The target was an anti-sigma factor antagonist from Microbacteriaceae: MTITTETIEPDITILNVGDRLTASSAQELRAAVRRAVDAGSPRIVVELSEVRVMDSSGLGALVSALKIARQAGGDLRIASPSRQVAMALTLSNLDRLLVGFDCAAAAYRE

The starting design was an antibody Fv: VH: EVQLVESGGGLVQPKGSLKLSCAASGFTLSEYAMNWVRQAPGKGLEWVARIRTRSNKYVTYYADSVKDRFTISRDDSQSMLYLQMNNLKTEDTAMYYCVRITGKYWGQGTSVTVSS VL: DIQMTQSPASLSASVGETVTITCRASGNIYRYLAWFQQKQGKSPQLLVYNANRLADGVPSRFSGSGSGTQYSLKINSLQPEDFGSYYCQHTLGNPPTFGGGTKLEIK

Modelled complex:
Amino acid sequence: MTITTETIEPDITILNVGDRLTASSAQELRAAVRRAVDAGSPRIVVELSEVRVMDSSGLGALVSALKIARQAGGDLRIASPSRQVAMALTLSNLDRLLVGFDCAAAAYRE
Amino acid sequence: EVQLVESGGGLVQPKGSLKLSCAASGFTLSEYAMNWVRQAPGKGLEWVARIRTRSNKYVTYYADSVKDRFTISRDDSQSMLYLQMNNLKTEDTAMYYCVRITGKYWGQGTSVTVSS
Amino acid sequence: DIQMTQSPASLSASVGETVTITCRASGNIYRYLAWFQQKQGKSPQLLVYNANRLADGVPSRFSGSGSGTQYSLKINSLQPEDFGSYYCQHTLGNPPTFGGGTKLEIK
């Protein structure tokens, strides 16, 4: 119960992650992305505004979720990263792979 | 056609109050976080306040210069954004813009003058 | 809070010249930076987001670059319609502060 889902436009899914993106929520994230892809909504945005804790399992989950979305012809983008999350992405060389936006709704509408 | 139309500006005395409105059309306001940005005459841009969406629990943020005096709010069913301004100071004199979060769309602005 | 220092404060250049405007952030903003153009008497318009991505409809003579704390907007082959004021703004969290602005005069 750490990830809530909402849909805007028929093929865009927003995943609101709770305060932790770690090993336990990593499995939930991948499952949520798989469900969205299976429902025909492979353009994914992961909303990070509530995330206070992220570790290597969480980073790995974002990368594997991106792969799932891209294999279905979609994409995975992130929204509202904290400074700590932005730093973690940069130090891991993932900042160019996981494109970030101020607001989830803007991610596919720029 | 996306439009943001501000209203409610005017002349007000120091310590007075004023409520600005922003009517949004051409997009679903409820999907977007929104900002107010102001510009004093002949000066640069200053971010004032932000309000997030219902799915992000309507969290609000304020510039230190306006905190505890200004309140940002929204009515998504009427596609309206508001800025309640209390205890106004001459430093609050500016053009006030309604801005969709990424800055892609700005209103034309509404002018607020705080003067005795 | 992150402060944005923009330079120069004003700039004169001729049509056809190339100019560069810079912003320095007081801390790393990880390329979460936007550039805006404001023509006299008008609302600002978005030019660049995420440091180097052009907004829709913006001519390719505009380009953004930078990382860390140092960012630039370059305008190649200045046109008469390019004069006005330019602002940077970081977009990493709150408050999303603006730079002080650059007034570009074409002469």

Every structure and binding outcome here was predicted from modelled complexes, not measured. H: and L: mark the binder's heavy and light chains, each numbered sequentially; unprefixed residues are the target's.

The light chain lay against the helix bearing R83, A86, M87 and T90, and loop residues P81 and G100. Heavy CDR3 covered D102, C103 and E110, while the other heavy loops formed salt bridges with R109, E47 and E50. Each step was compared with the baseline, the best design so far.

## Step 1

The swaps were A to P at position H:33, which grazed C103, and S to L at H:55, which hydrogen-bonded to E6. For binding, they were predicted to be beneficial and entered the baseline. Proline packed on C103, as H:Y32 now did, and leucine on N16. Added packing perhaps outweighed lost hydrogen bonds, though neither swap was tested alone.

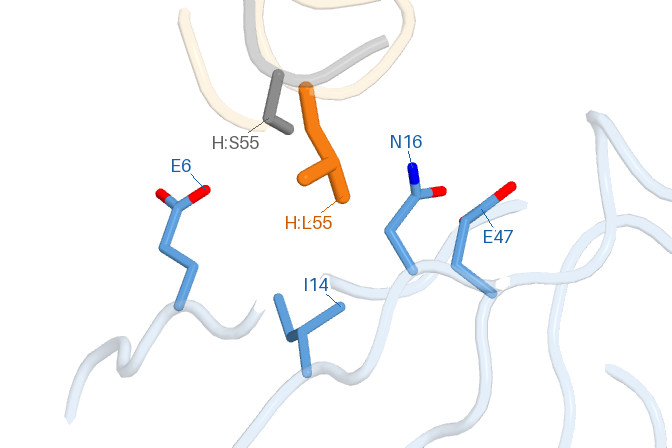
S to L at H:55 near E6 and N16, with the old side chain gray, the new orange and target residues blue. In every panel, a dashed line is a polar contact in that particular model; only those that persist from model to model count as bonds in the text.

## Step 2

This step tried Y to F at position H:32 (on C103 and A105), L to V at H:55 (on N16) and N to Q at L:28 (grazing R83). Introducing them lowered predicted binding. Valine kept N16 and glutamine's backbone bonded to R83, but phenylalanine lost C103, a possible cause.

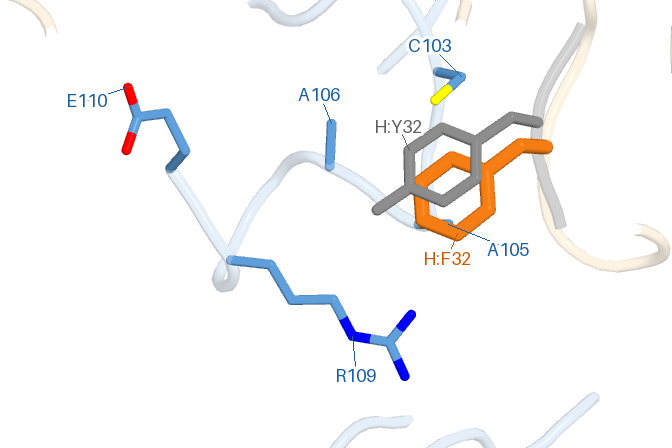
Y to F at H:32 near C103 and A105.

## Step 3

L to H at position H:55, packed on N16, accompanied L to A at L:92, packed on R83 and A86. The result was likely a far poorer binder than the baseline. No reliable pose emerged, so contacts could not explain it.

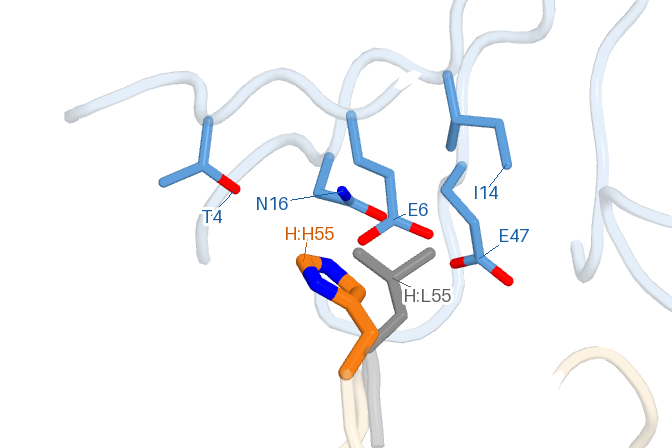
L to H at H:55 near I14 and N16.

## Step 4

The swaps were Y to F at position L:30, against A86, M87 and T90, and Y to W at L:32, against P81. They were computed to benefit binding and were carried forward. Phenylalanine kept the helix contacts, while tryptophan spread over P81, G100, F101 and D102, and H:R52 gained a salt bridge to D102. The larger ring plausibly covered this loop better.

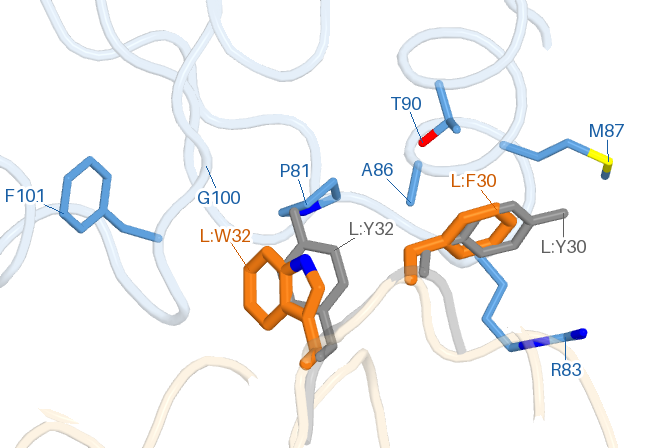
Y to F at L:30 and Y to W at L:32 near P81, M87 and F101.

## Step 5

R to K at position H:52, bonded to S80 and D102, joined F to S at L:30, on the helix. Introducing them reduced predicted binding. Lysine only brushed S49 and S80, and serine traded packing for a hydrogen bond to T90. Losing either arginine's branched hydrogen bonding or the ring's surface could explain it.

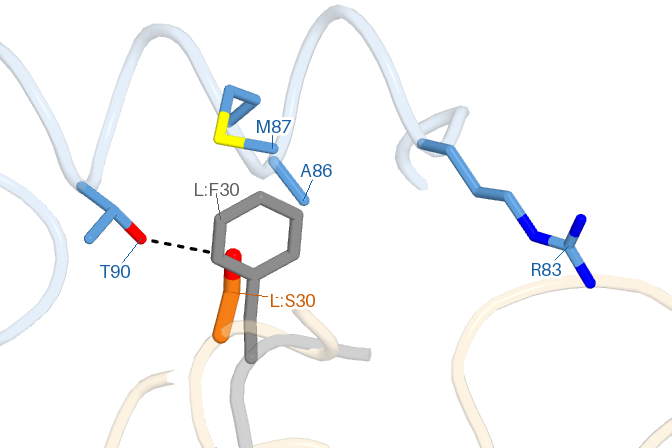
F to S at L:30 near M87 and T90.

## Step 6

This step tried E to D at position H:31 (salt-bridged to R109), P to A at H:33 (on C103) and L to F at H:55 (on I14 and N16). It likely gave a much poorer binder. Aspartate kept its bridge, but alanine nearly lost C103 and phenylalanine shifted toward E6 and I8. Bridges to D102 and E50 vanished, suggesting displaced heavy loops.

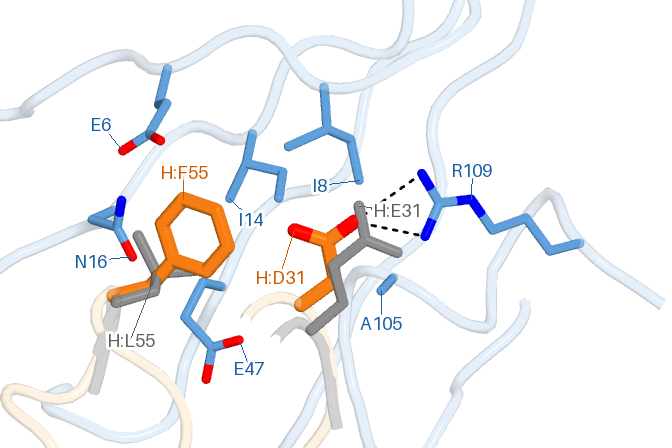
L to F at H:55 and E to D at H:31 near I14 and R109.

## Step 7

The swaps were T to W at position H:102, which bonded to D102 and touched C103, and L to F at L:92, on P81, R83 and A86. For binding, they were predicted to be strongly detrimental. Tryptophan only packed on D102, and phenylalanine lost P81 while neighbouring contacts with R83 rearranged. Either ring may have been too bulky.

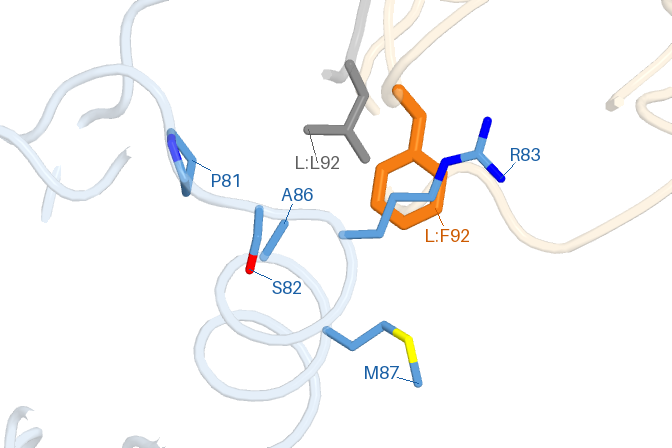
L to F at L:92 near P81 and R83.

## Step 8

E to K at position H:31 (paired with R109) came with L to F at H:55 (on I14 and N16) and W to F at L:32 (on P81 and G100–D102). Introducing them lowered modelled binding. Lysine forfeited the salt bridge, H:F55 moved toward E47 and E50, and L:F32 fell short of D102. The charge reversal and smaller ring were both plausible costs.

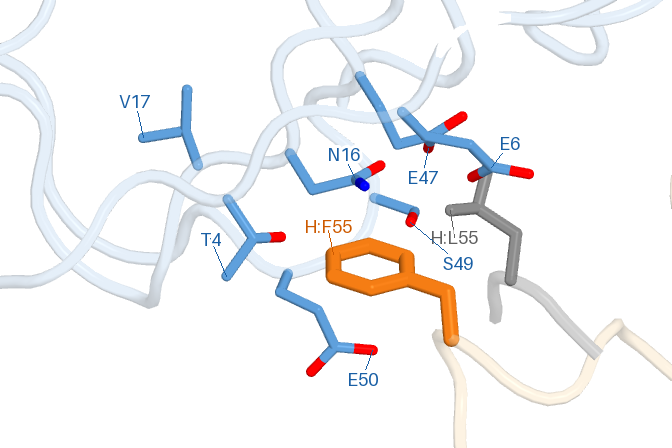
L to F at H:55 near N16, E47 and E50.

## Step 9

This step tried E to D at position H:31, paired with R109, and T to S at H:102, contacting D102 and C103. The variant likely bound on par with the baseline, which stayed. Aspartate held R109 and serine bonded to E110. Preserving charge and hydroxyl apparently sufficed, pointing to the other swaps in step 6.

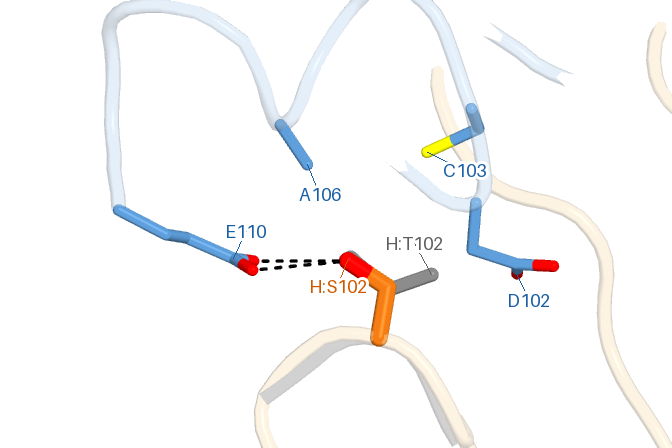
T to S at H:102 near D102 and E110.

## Step 10

The swaps were R to K at positions H:52 (bonded to S80 and D102) and H:54 (salt-bridged to E6), plus F to S at L:30 (on the helix). They were predicted to be detrimental to binding. Neither lysine kept those bonds, and serine scarcely reached the helix. As in step 5, positive charge alone seemed insufficient, though the lost ring confounded this.

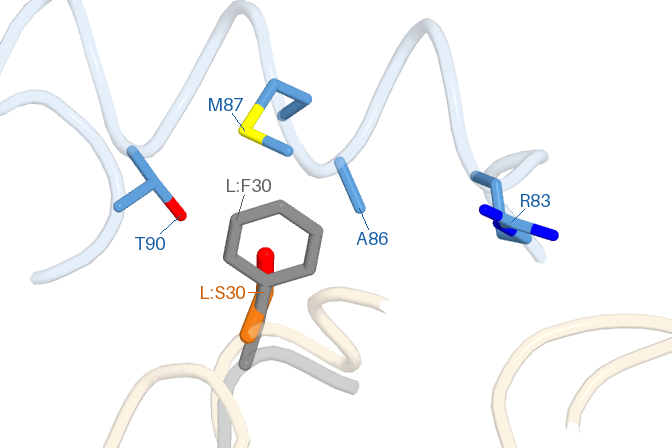
F to S at L:30 near A86 and M87.

## Step 11

E to Y at position H:31, paired with R109, accompanied L to R at H:55, on I14 and N16. Introducing them weakened predicted binding. Tyrosine packed on I8 and R109, and arginine bonded to E6 and N16. These gains apparently did not repay the lost salt bridges to R109 and D102.

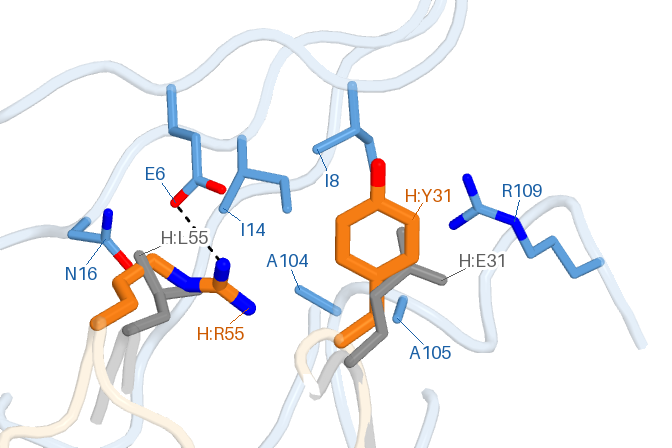
L to R at H:55 and E to Y at H:31 near E6 and R109.

## Step 12

This step tried L to Y at position H:55 (on I14 and N16), F to L at L:30 (on the helix) and G to P at L:93 (grazing P81). The result was likely a poorer binder. Tyrosine left N16 and bonded to E6, the light-chain swaps kept their partners, and H:T102 lost D102 and C103. No single cause stood out.

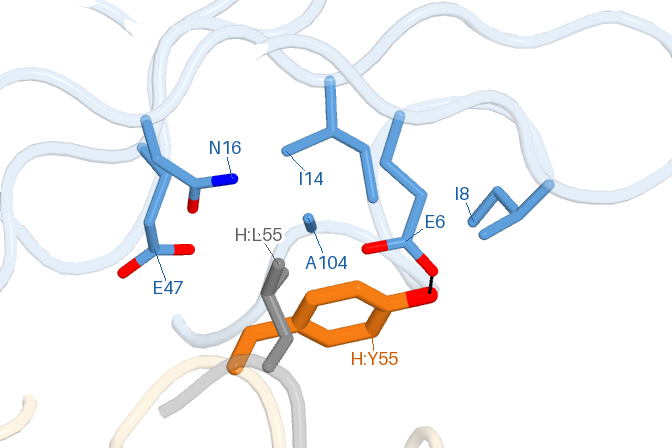
L to Y at H:55 near E6 and I14.

## Step 13

The swaps were G to E at position H:103, grazing E110, and F to H at L:30, on the helix. They were computed to be very detrimental to binding. Histidine kept the packing and bonded to T90, but glutamate sat near the like-charged E110, making repulsion a reasonable suspect.

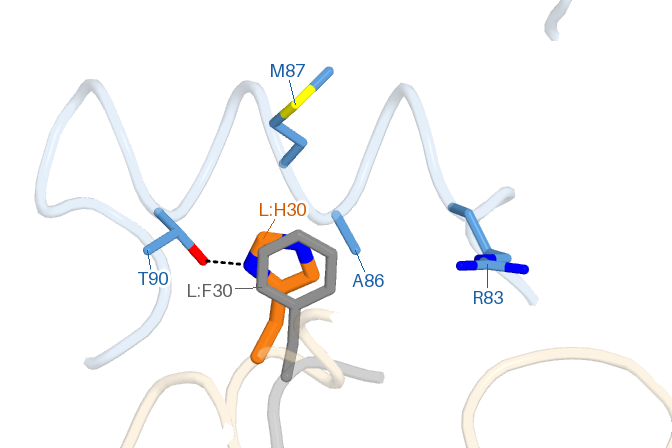
F to H at L:30 near M87 and T90.

## Step 14

N to Y at position L:28, whose backbone bonded to R83, joined F to K at L:30, on the helix. Introducing them sharply lowered predicted binding. The pose was unreliable, so any reason is tentative, but lysine would suit the nonpolar A86 and M87 poorly.

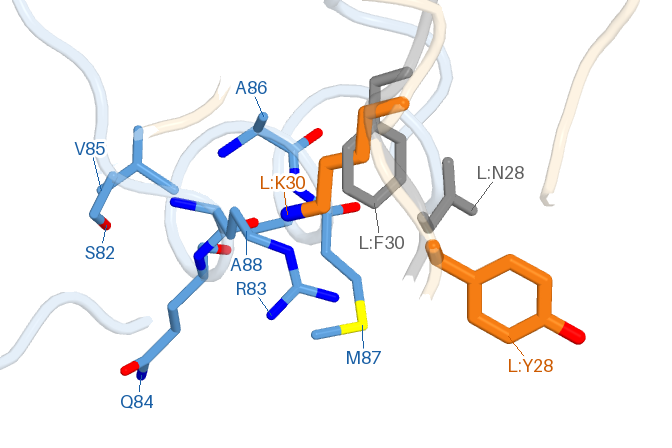
F to K at L:30 and N to Y at L:28, overlaid on the earlier pose near R83 and M87.

## Step 15

This step tried Y to E at position H:32, on C103 and A105, and L to I at H:55, on I14 and N16. It likely produced a far poorer binder. Glutamate hardly met either partner, and isoleucine exchanged I14 for E6. A carboxylate probably could not replace a ring on that nonpolar patch.

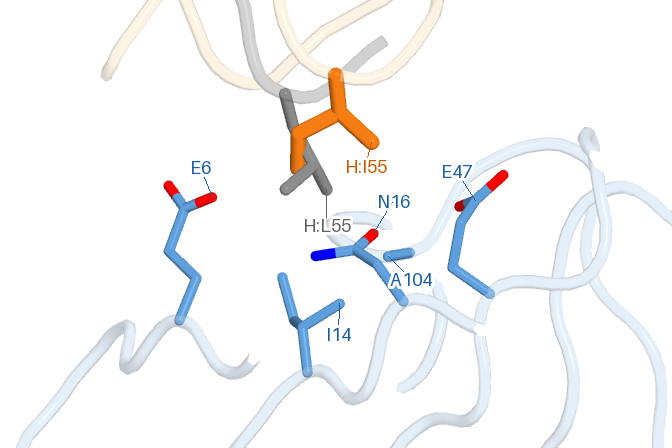
L to I at H:55 near E6 and N16.

## Step 16

The swaps were G to R at position H:103, grazing E110, and L to D at L:92, on P81, R83 and A86. For binding, they were predicted to be severely detrimental. The complex could not be modelled confidently. With both charges faring badly at H:103, space or backbone flexibility may have mattered there, though losing leucine could also account for this result.

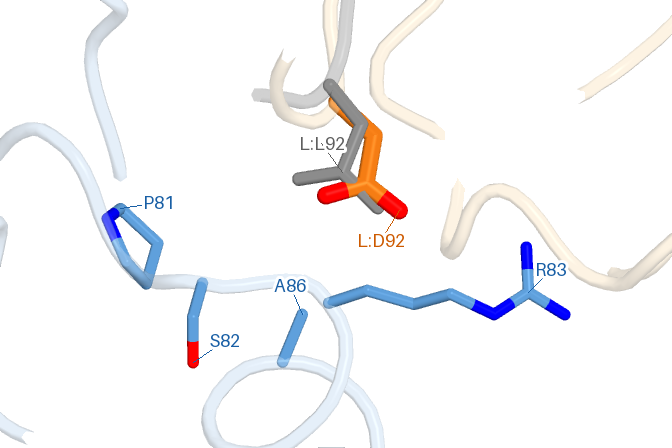
L to D at L:92 near R83 and A86.

## Step 17

T to M at position H:102, contacting D102 and C103, accompanied L to F at L:92, on P81, R83 and A86. Introducing them greatly reduced modelled binding. Methionine packed on D102 without a hydrogen bond, and phenylalanine again lost P81. The resemblance to step 7 implicated the shared phenylalanine, but both steps also removed threonine's hydroxyl.

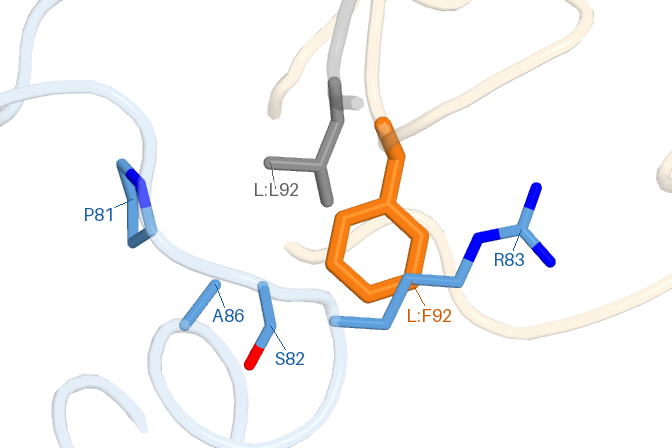
L to F at L:92 near P81 and A86.

## Step 18

This step tried T to I at position H:53 (no stable contact), F to Y at L:30 (on the helix) and T to R at L:91 (grazing D102). The variant was likely a better binder and became the baseline. Isoleucine stayed off the target and tyrosine kept the helix packing. Arginine took over the D102 salt bridge from H:R50 and H:R52, the likeliest benefit, though it was not isolated.

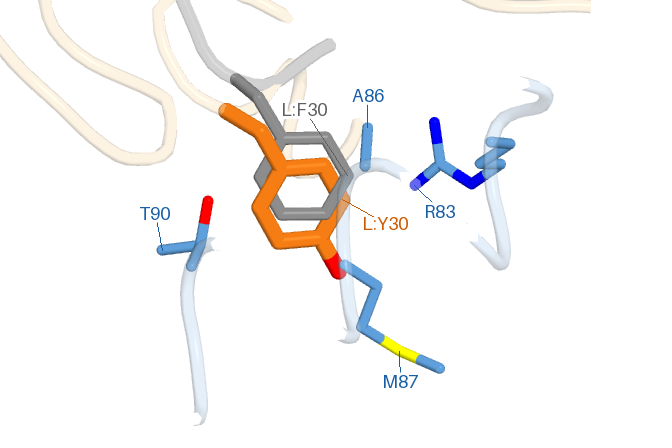
F to Y at L:30 near A86, M87 and T90.

## The final design

Step 18 gave the best design overall: VH: EVQLVESGGGLVQPKGSLKLSCAASGFTLSEYPMNWVRQAPGKGLEWVARIRIRLNKYVTYYADSVKDRFTISRDDSQSMLYLQMNNLKTEDTAMYYCVRITGKYWGQGTSVTVSS VL: DIQMTQSPASLSASVGETVTITCRASGNIYRWLAWFQQKQGKSPQLLVYNANRLADGVPSRFSGSGSGTQYSLKINSLQPEDFGSYYCQHRLGNPPTFGGGTKLEIK

It differed from the start by H:P33, H:I53, H:L55, L:W32 and L:R91, and was predicted to bind far better, with a confidently modelled interface.

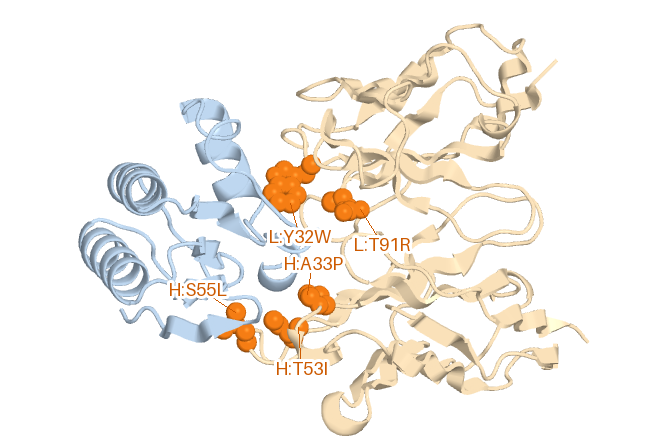
The final complex, with the target pale blue, the binder pale orange and changed side chains as orange spheres.

## What the target wants

The predictions favored broad packing flanked by complementary charges, although combined swaps left individual contributions uncertain. On the light chain, that meant tyrosine or phenylalanine at L:30 against A86, M87 and T90, tryptophan at L:32 across P81 and G100–D102, leucine at L:92 against R83, and arginine at L:91 for D102.

On the heavy chain, they favored H:Y32 and H:P33 over C103, leucine at H:55 on N16, arginine at H:52 by S80, an acid at H:31 for R109, and a small hydroxyl side chain at H:102. They argued against charged residues at H:32, H:103 and L:30, serine at L:30, bulk at H:102, and replacing either interface leucine.